Interviewer: The starting design is a 66-residue minibinder against a DUF3870 domain-containing protein from a Bacillota bacterium.

The target sequence is MSKTHILAAHAQVPQGTDIYEVHKFITLVMEVDLETGEIVDSMVPMYCQLTNGFIVKIIKGKSLNNADEILKEVEERVHTSTKRALMTAMKEIFNRYVMEKDKAVKIGA

The starting binder is SEEKEKTLRELTRARTKVARRRFQLWMEKMENKNDKKLKKELEEILEVLRKVARKLAKRIREVRAQ

This is the structural model for those sequences.
Amino acid sequence: MSKTHILAAHAQVPQGTDIYEVHKFITLVMEVDLETGEIVDSMVPMYCQLTNGFIVKIIKGKSLNNADEILKEVEERVHTSTKRALMTAMKEIFNRYVMEKDKAVKIGA
Amino acid sequence: SEEKEKTLRELTRARTKVARRRFQLWMEKMENKNDKKLKKELEEILEVLRKVARKLAKRIREVRAQ
Repeated sequence: MSKTHILAAHAQVPQGTDIYEVHKFITLVMEVDLETGEIVDSMVPMYCQLTNGFIVKIIKGKSLNNADEILKEVEERVHTSTKRALMTAMKEIFNRYVMEKDKAVKIGA
Repeated sequence: SEEKEKTLRELTRARTKVARRRFQLWMEKMENKNDKKLKKELEEILEVLRKVARKLAKRIREVRAQ
């Protein structure tokens, strides 16, 4: 089995009223096999165990090379108040994955 | 071998380019929710790229097994 890596992203979640709005962030952490793009595990610390378990059920074993299909399924099935922030964090993890793959090509590794 | 490693690097680069293009097209599709014709055209292109991605994945597996 290839070594896995941690990819993480933060995304802002506006909450509350105009006067009392508190800016919160969600953090998405993924364990990824950078060779294959396979997602091994994920965690959003602010989500409860049930929600995190459901997200893992959707995405584990899939590849970031198929990010469009992963994002589609999460968009369709994860109906949390922070859904848009979750989707933003997932997009940022994909961007980081692509950056890491581009670095590997340049170094010849 | 050196040829095997070079081939894998080239195939991996292609896989990443396809993955990035699929991501871009999917985002463009979602940004244009009200344009039914554009969404259909983008989905057709996405499906072609998904087929290319499957062929690349198969080719990478074959090369690694050599």

How does it sit?

Designer: Its first helix makes most of the contacts. Binder A19, F23 and W26 lie along a patch formed by target N65, L71, K91 and F94, while binder R15 reaches the target loop at E35. Binder R22 and, from the second helix, R50 form salt bridges with target D68 and E69. All structures and binding effects here are predictions, not measurements.

Interviewer: With that design as the reference, what do F23L and R64I do?

Designer: The pair is strongly disfavored by the calculation. Binder F23 rests against target L71, K91 and F94, while R64 has no lasting contact. The variant has no reliable pose, so neither change can be singled out.

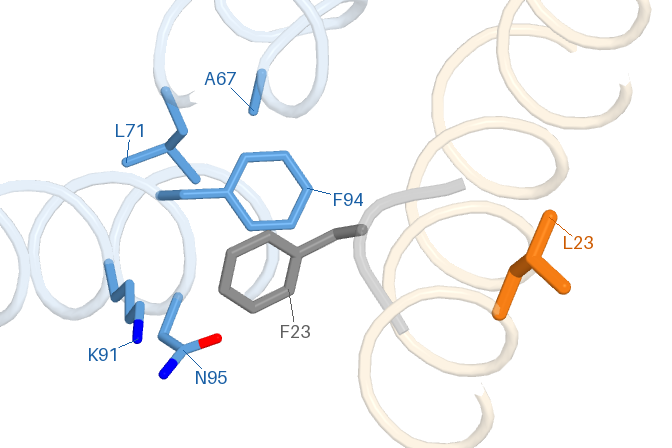
F23L laid onto the reference pose near target L71, K91 and F94, with the old side chain gray, the new one orange and target residues blue. Each close-up shows one of several predicted models, with close polar atoms joined by dashes; the description keeps to bonds found in a majority of the models.

Interviewer: What about R15N with F23K?

Designer: Predicted binding is greatly reduced, and the model cannot place the binder with confidence. Lysine would bring charge to a largely nonpolar patch beside target K91, which may be unfavorable, but R15N could also contribute.

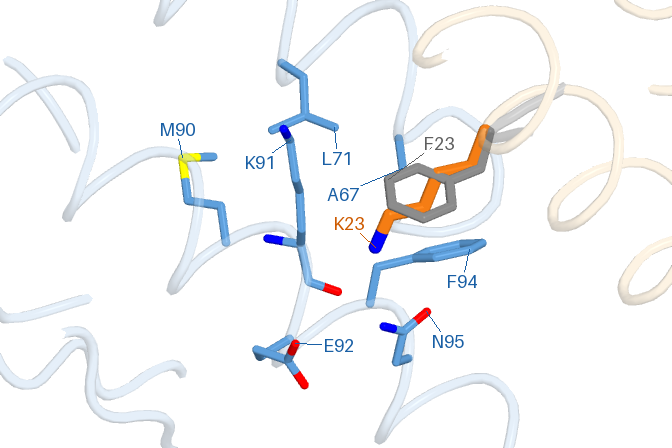
F23K laid onto the reference pose near target L71, K91 and F94.

Interviewer: And R15D by itself?

Designer: It is expected to be a much weaker binder. The arginine lies against target N65 and hydrogen-bonds to the backbone of E35, whereas aspartate makes only a hydrogen bond to N65. A negative charge may sit poorly near the acidic E35.

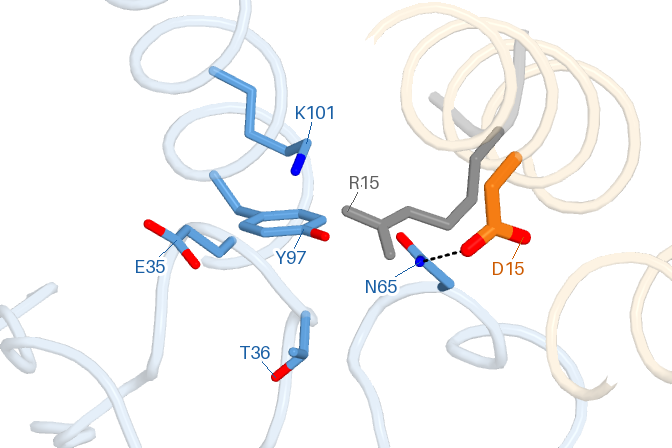
R15D with target E35, N65 and K101.

Interviewer: How does R15H fare?

Designer: It underperforms in silico. Histidine still touches target N65, loses the E35 hydrogen bond and no longer puts a positive charge near K101. Those contacts alone do not explain the drop.

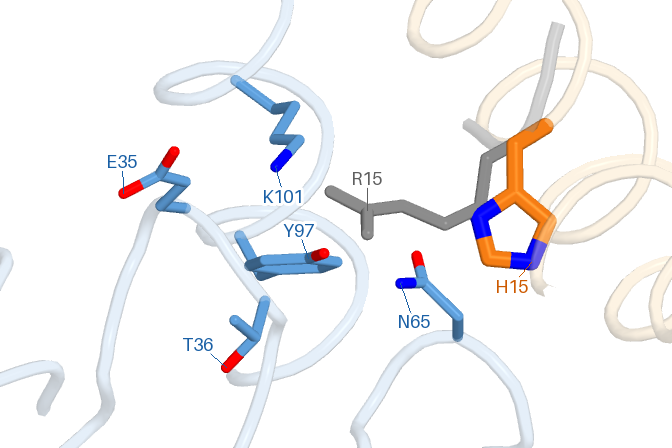
R15H with target E35, N65 and K101.

Interviewer: What does R64H do?

Designer: Predicted binding is essentially unchanged, and the reference stays. Neither side chain at this position, near the end of the binder's second helix, holds a lasting contact with the target.

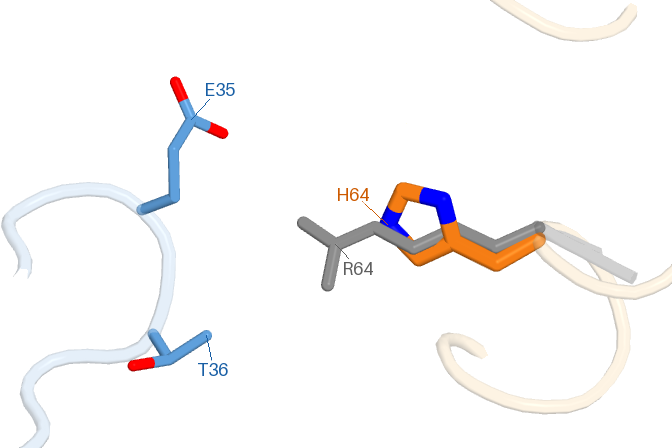
R64H with target E35 and T36.

Interviewer: The next step is W26N.

Designer: That variant is far less likely to bind, by the model. Tryptophan spans target D68, L71 and K72, but asparagine reaches only D68. A small polar group probably leaves L71 and the nonpolar stem of K72 uncovered.

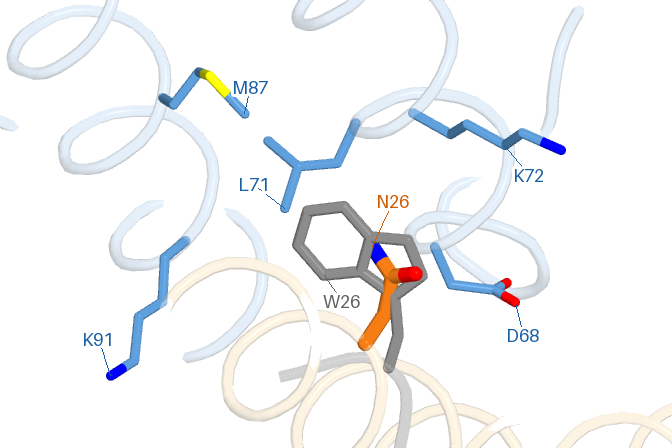
W26N with target D68, L71 and K72.

Interviewer: What happens with A19L?

Designer: The calculation disfavors it heavily and finds no dependable pose. The alanine nestles against target N65 and F94, so leucine is probably too bulky for the space.

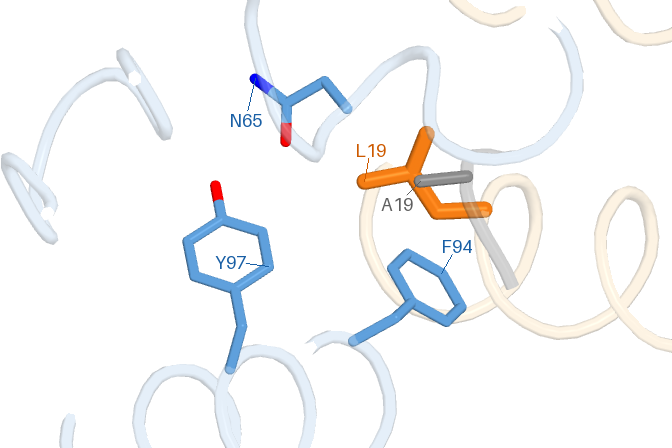
A19L with target N65, F94 and Y97.

Interviewer: And R9I together with A19V?

Designer: They underperform by a wide margin in silico. Binder position 9 moves from target G108 to V105, and valine keeps the contacts with N65 and F94. Binder T12, R20 and F23 gain contacts, but R15 loses target E35 and N65, and R22 stops packing against D68. Valine may nudge the helix, though the two changes are not separated.

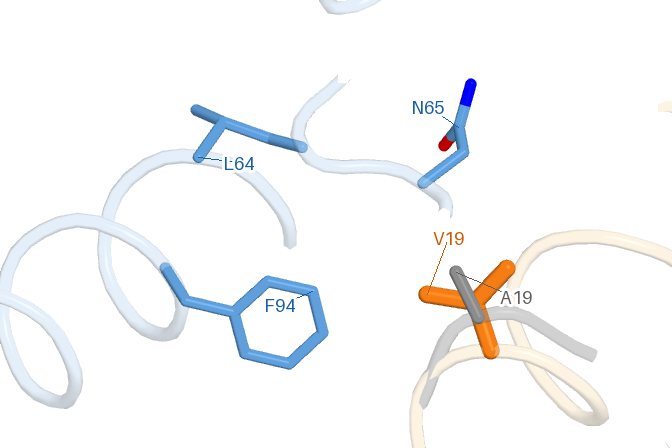
A19V with target L64, N65 and F94.

Interviewer: What comes of R9A with R50E?

Designer: A much weaker binder is expected. Alanine gives up the contact with target G108, and glutamate replaces the salt bridges to target D68 and E69 with like charges. Repulsion is a plausible cause, although R9A may share in the loss.

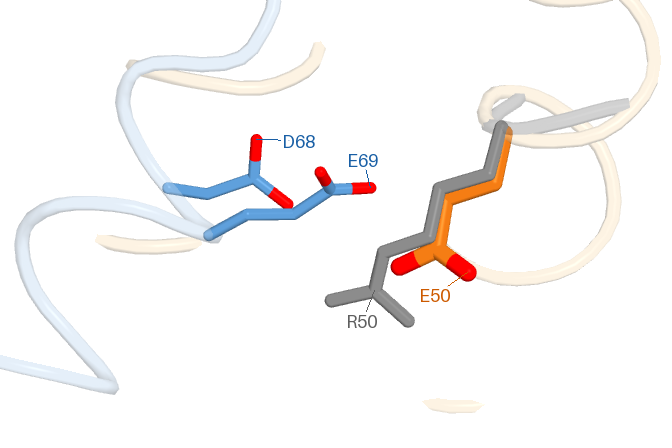
R50E with target D68 and E69.

Interviewer: How about F23Q and M30L?

Designer: Predicted binding falls sharply. Glutamine touches target A67 and F94 but leaves L71 and K91. Leucine sits more firmly against target E75 than methionine does, while binder R50 loses its bridge to E69. Position 23 may need a nonpolar side chain, but this pair cannot establish that.

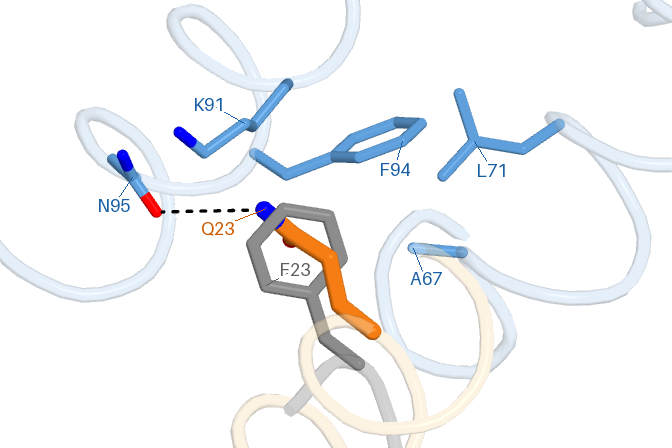
F23Q with target A67, L71, K91 and F94.

Interviewer: Next come R20E and R50H.

Designer: By the model, binding becomes far less likely. Binder R20 only grazes target F94 and V98, and glutamate settles against F94. Histidine at 50 merely brushes target E69, with no salt bridges. Shorter and mostly neutral, it probably cannot replace arginine, though its effect is not isolated.

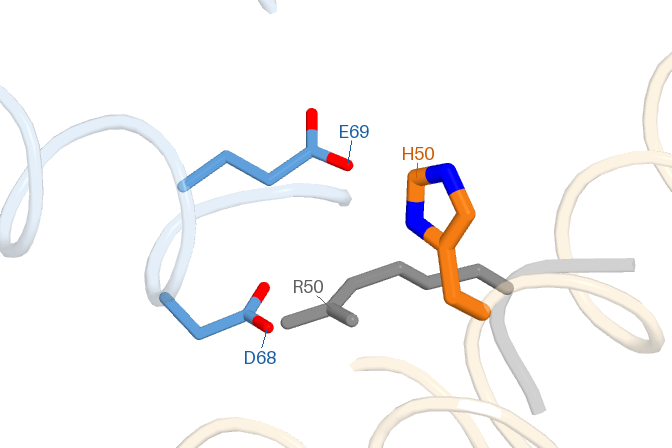
R50H with target D68 and E69.

Interviewer: What about R22F with R64M?

Designer: This combination is strongly disfavored by the calculation, with no trustworthy pose. Binder R22 hydrogen-bonds to target N66 and the N65 backbone, and pairs with D68 and E69. Phenylalanine can do none of that, making it the likelier cause, although R64M is not tested alone.

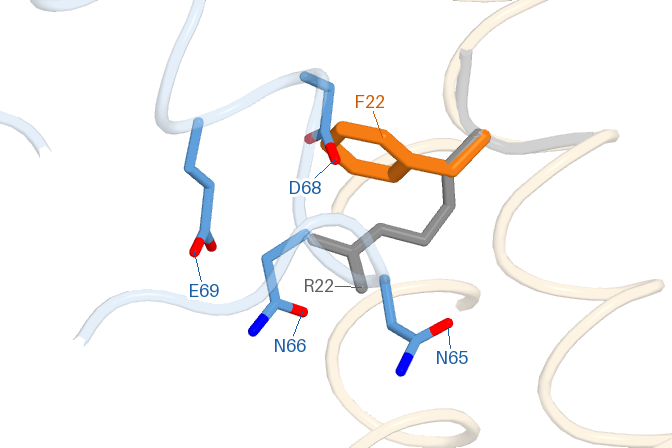
R22F laid onto the reference pose near target N65, N66, D68 and E69.

Interviewer: And T16Y with R50H?

Designer: Predicted binding is greatly reduced, and the pose is uncertain. Binder T16 lightly touches target V98, K101 and D102. Tyrosine might crowd them, while histidine would again be expected to forfeit the salt bridges. Either could be responsible.

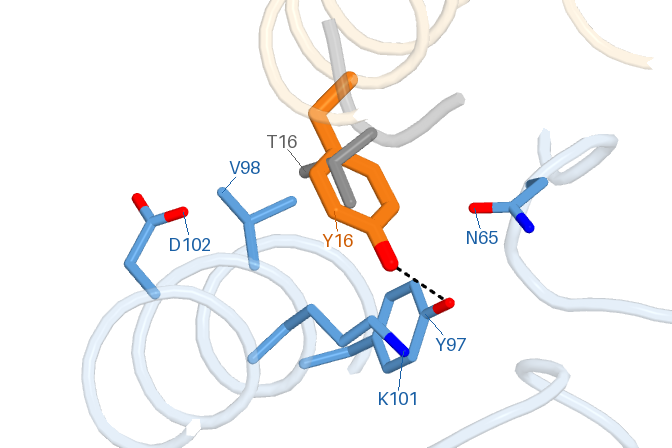
T16Y with target V98, K101 and D102.

Interviewer: What does R15Q do?

Designer: It outperforms the reference in silico and takes its place. Glutamine stays against target N65 and gives up the E35 hydrogen bond, which is evidently dispensable. Removing the positive charge near target K101 may help, but histidine does that too and underperforms. Glutamine's flexible, neutral side chain perhaps fits better.

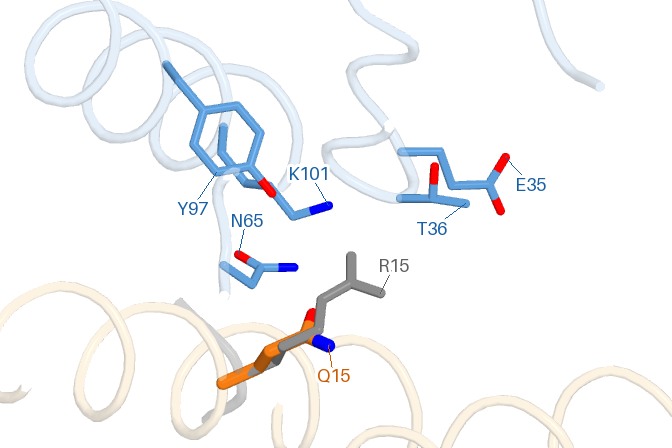
R15Q with target E35, N65 and K101.

Interviewer: On that reference, how does W26F fare?

Designer: Predicted binding is about the same, so the change is not kept. Tryptophan here also touches target M87. Phenylalanine loses that contact but still covers D68, L71 and K72, which suggests the smaller ring supplies what asparagine cannot.

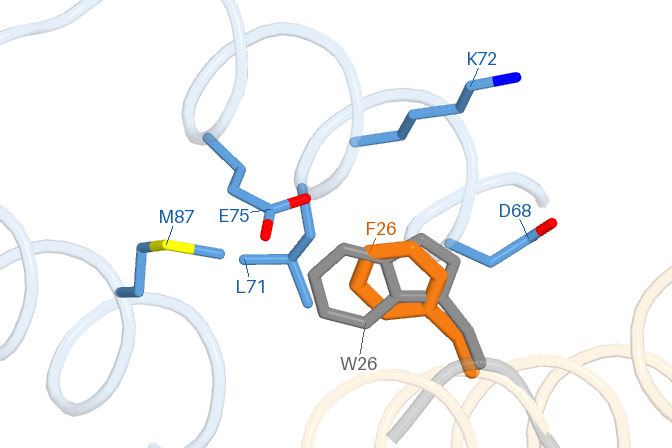
W26F with target D68, L71, K72 and M87.

Interviewer: And L46F?

Designer: It is expected to be a weaker binder. Leucine, on the second helix, hardly reaches target D68. Phenylalanine presses against it, and binder R50 loses its salt bridge to D68. The ring may displace a more valuable interaction than it adds.

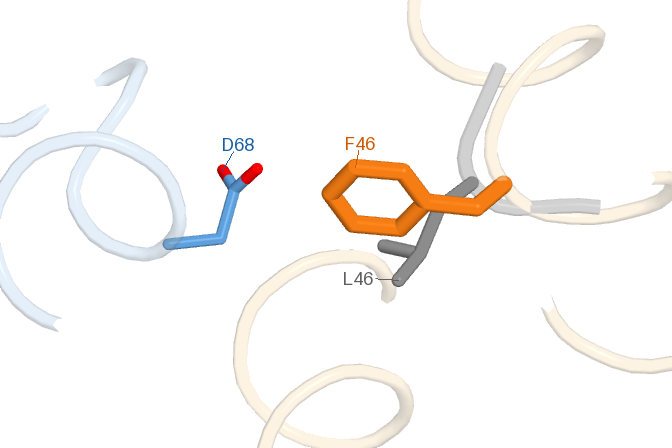
L46F with target D68.

Interviewer: What about F23L combined with W26F?

Designer: Predicted binding is improved, and this becomes the reference. Leucine keeps target K91 and F94 and trades L71 for A67, while phenylalanine covers D68, L71 and K72 without M87. Binder T16 gains contact with target K101, and binder R20 with F94. The smaller pair may let the helix settle closer. W26F alone is neutral, which points to F23L or the combination. Yet F23L is strongly disfavored alongside R64I in the starting design, so context appears to matter.

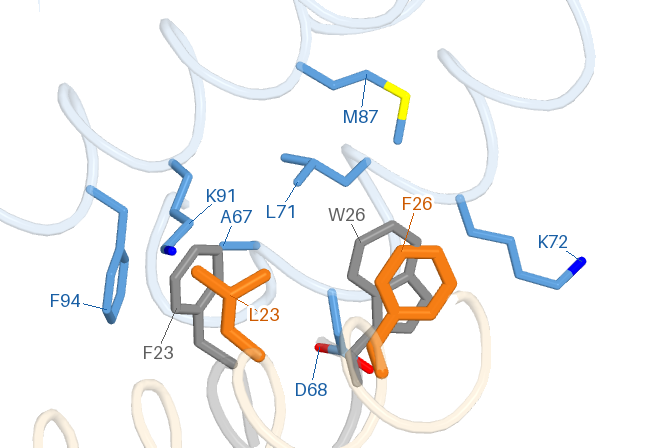
F23L and W26F with target A67, D68, L71, K72, K91 and F94.

Interviewer: Which design is best overall?

Designer: The one carrying R15Q, F23L and W26F. It has a confidently predicted interface and far outperforms the start in silico.

Its sequence is SEEKEKTLRELTRAQTKVARRRLQLFMEKMENKNDKKLKKELEEILEVLRKVARKLAKRIREVRAQ

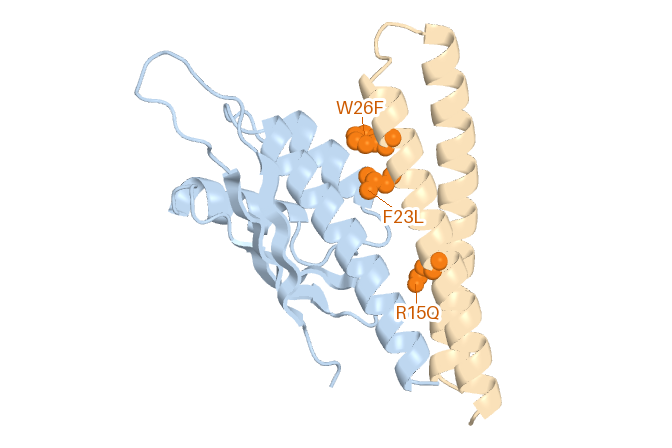
The final complex, with the target pale blue, the binder pale orange and side chains that differ from the start as orange spheres.

Interviewer: What does this target want from a binder?

Designer: The predictions favor a helix with a snug nonpolar center. That means a small alanine at binder position 19 against target N65 and F94, leucine at 23 against A67, K91 and F94, and an aromatic ring at 26 over L71 and K72. Beside that center, they favor keeping binder R22 and R50 paired with target D68 and E69, and a neutral glutamine at 15, which in the final model hydrogen-bonds to target N65. That model also has salt bridges from binder R13 to target D102 and from binder R64 to target E35, though their value is not isolated.

The calculation disfavors extra bulk at binder positions 19 and 46, aspartate or histidine at 15, and a small polar residue at 26. More tentatively, because the evidence comes from paired changes, it argues against polar residues at 23, a large ring at 16, and replacing either arginine that faces target D68 and E69.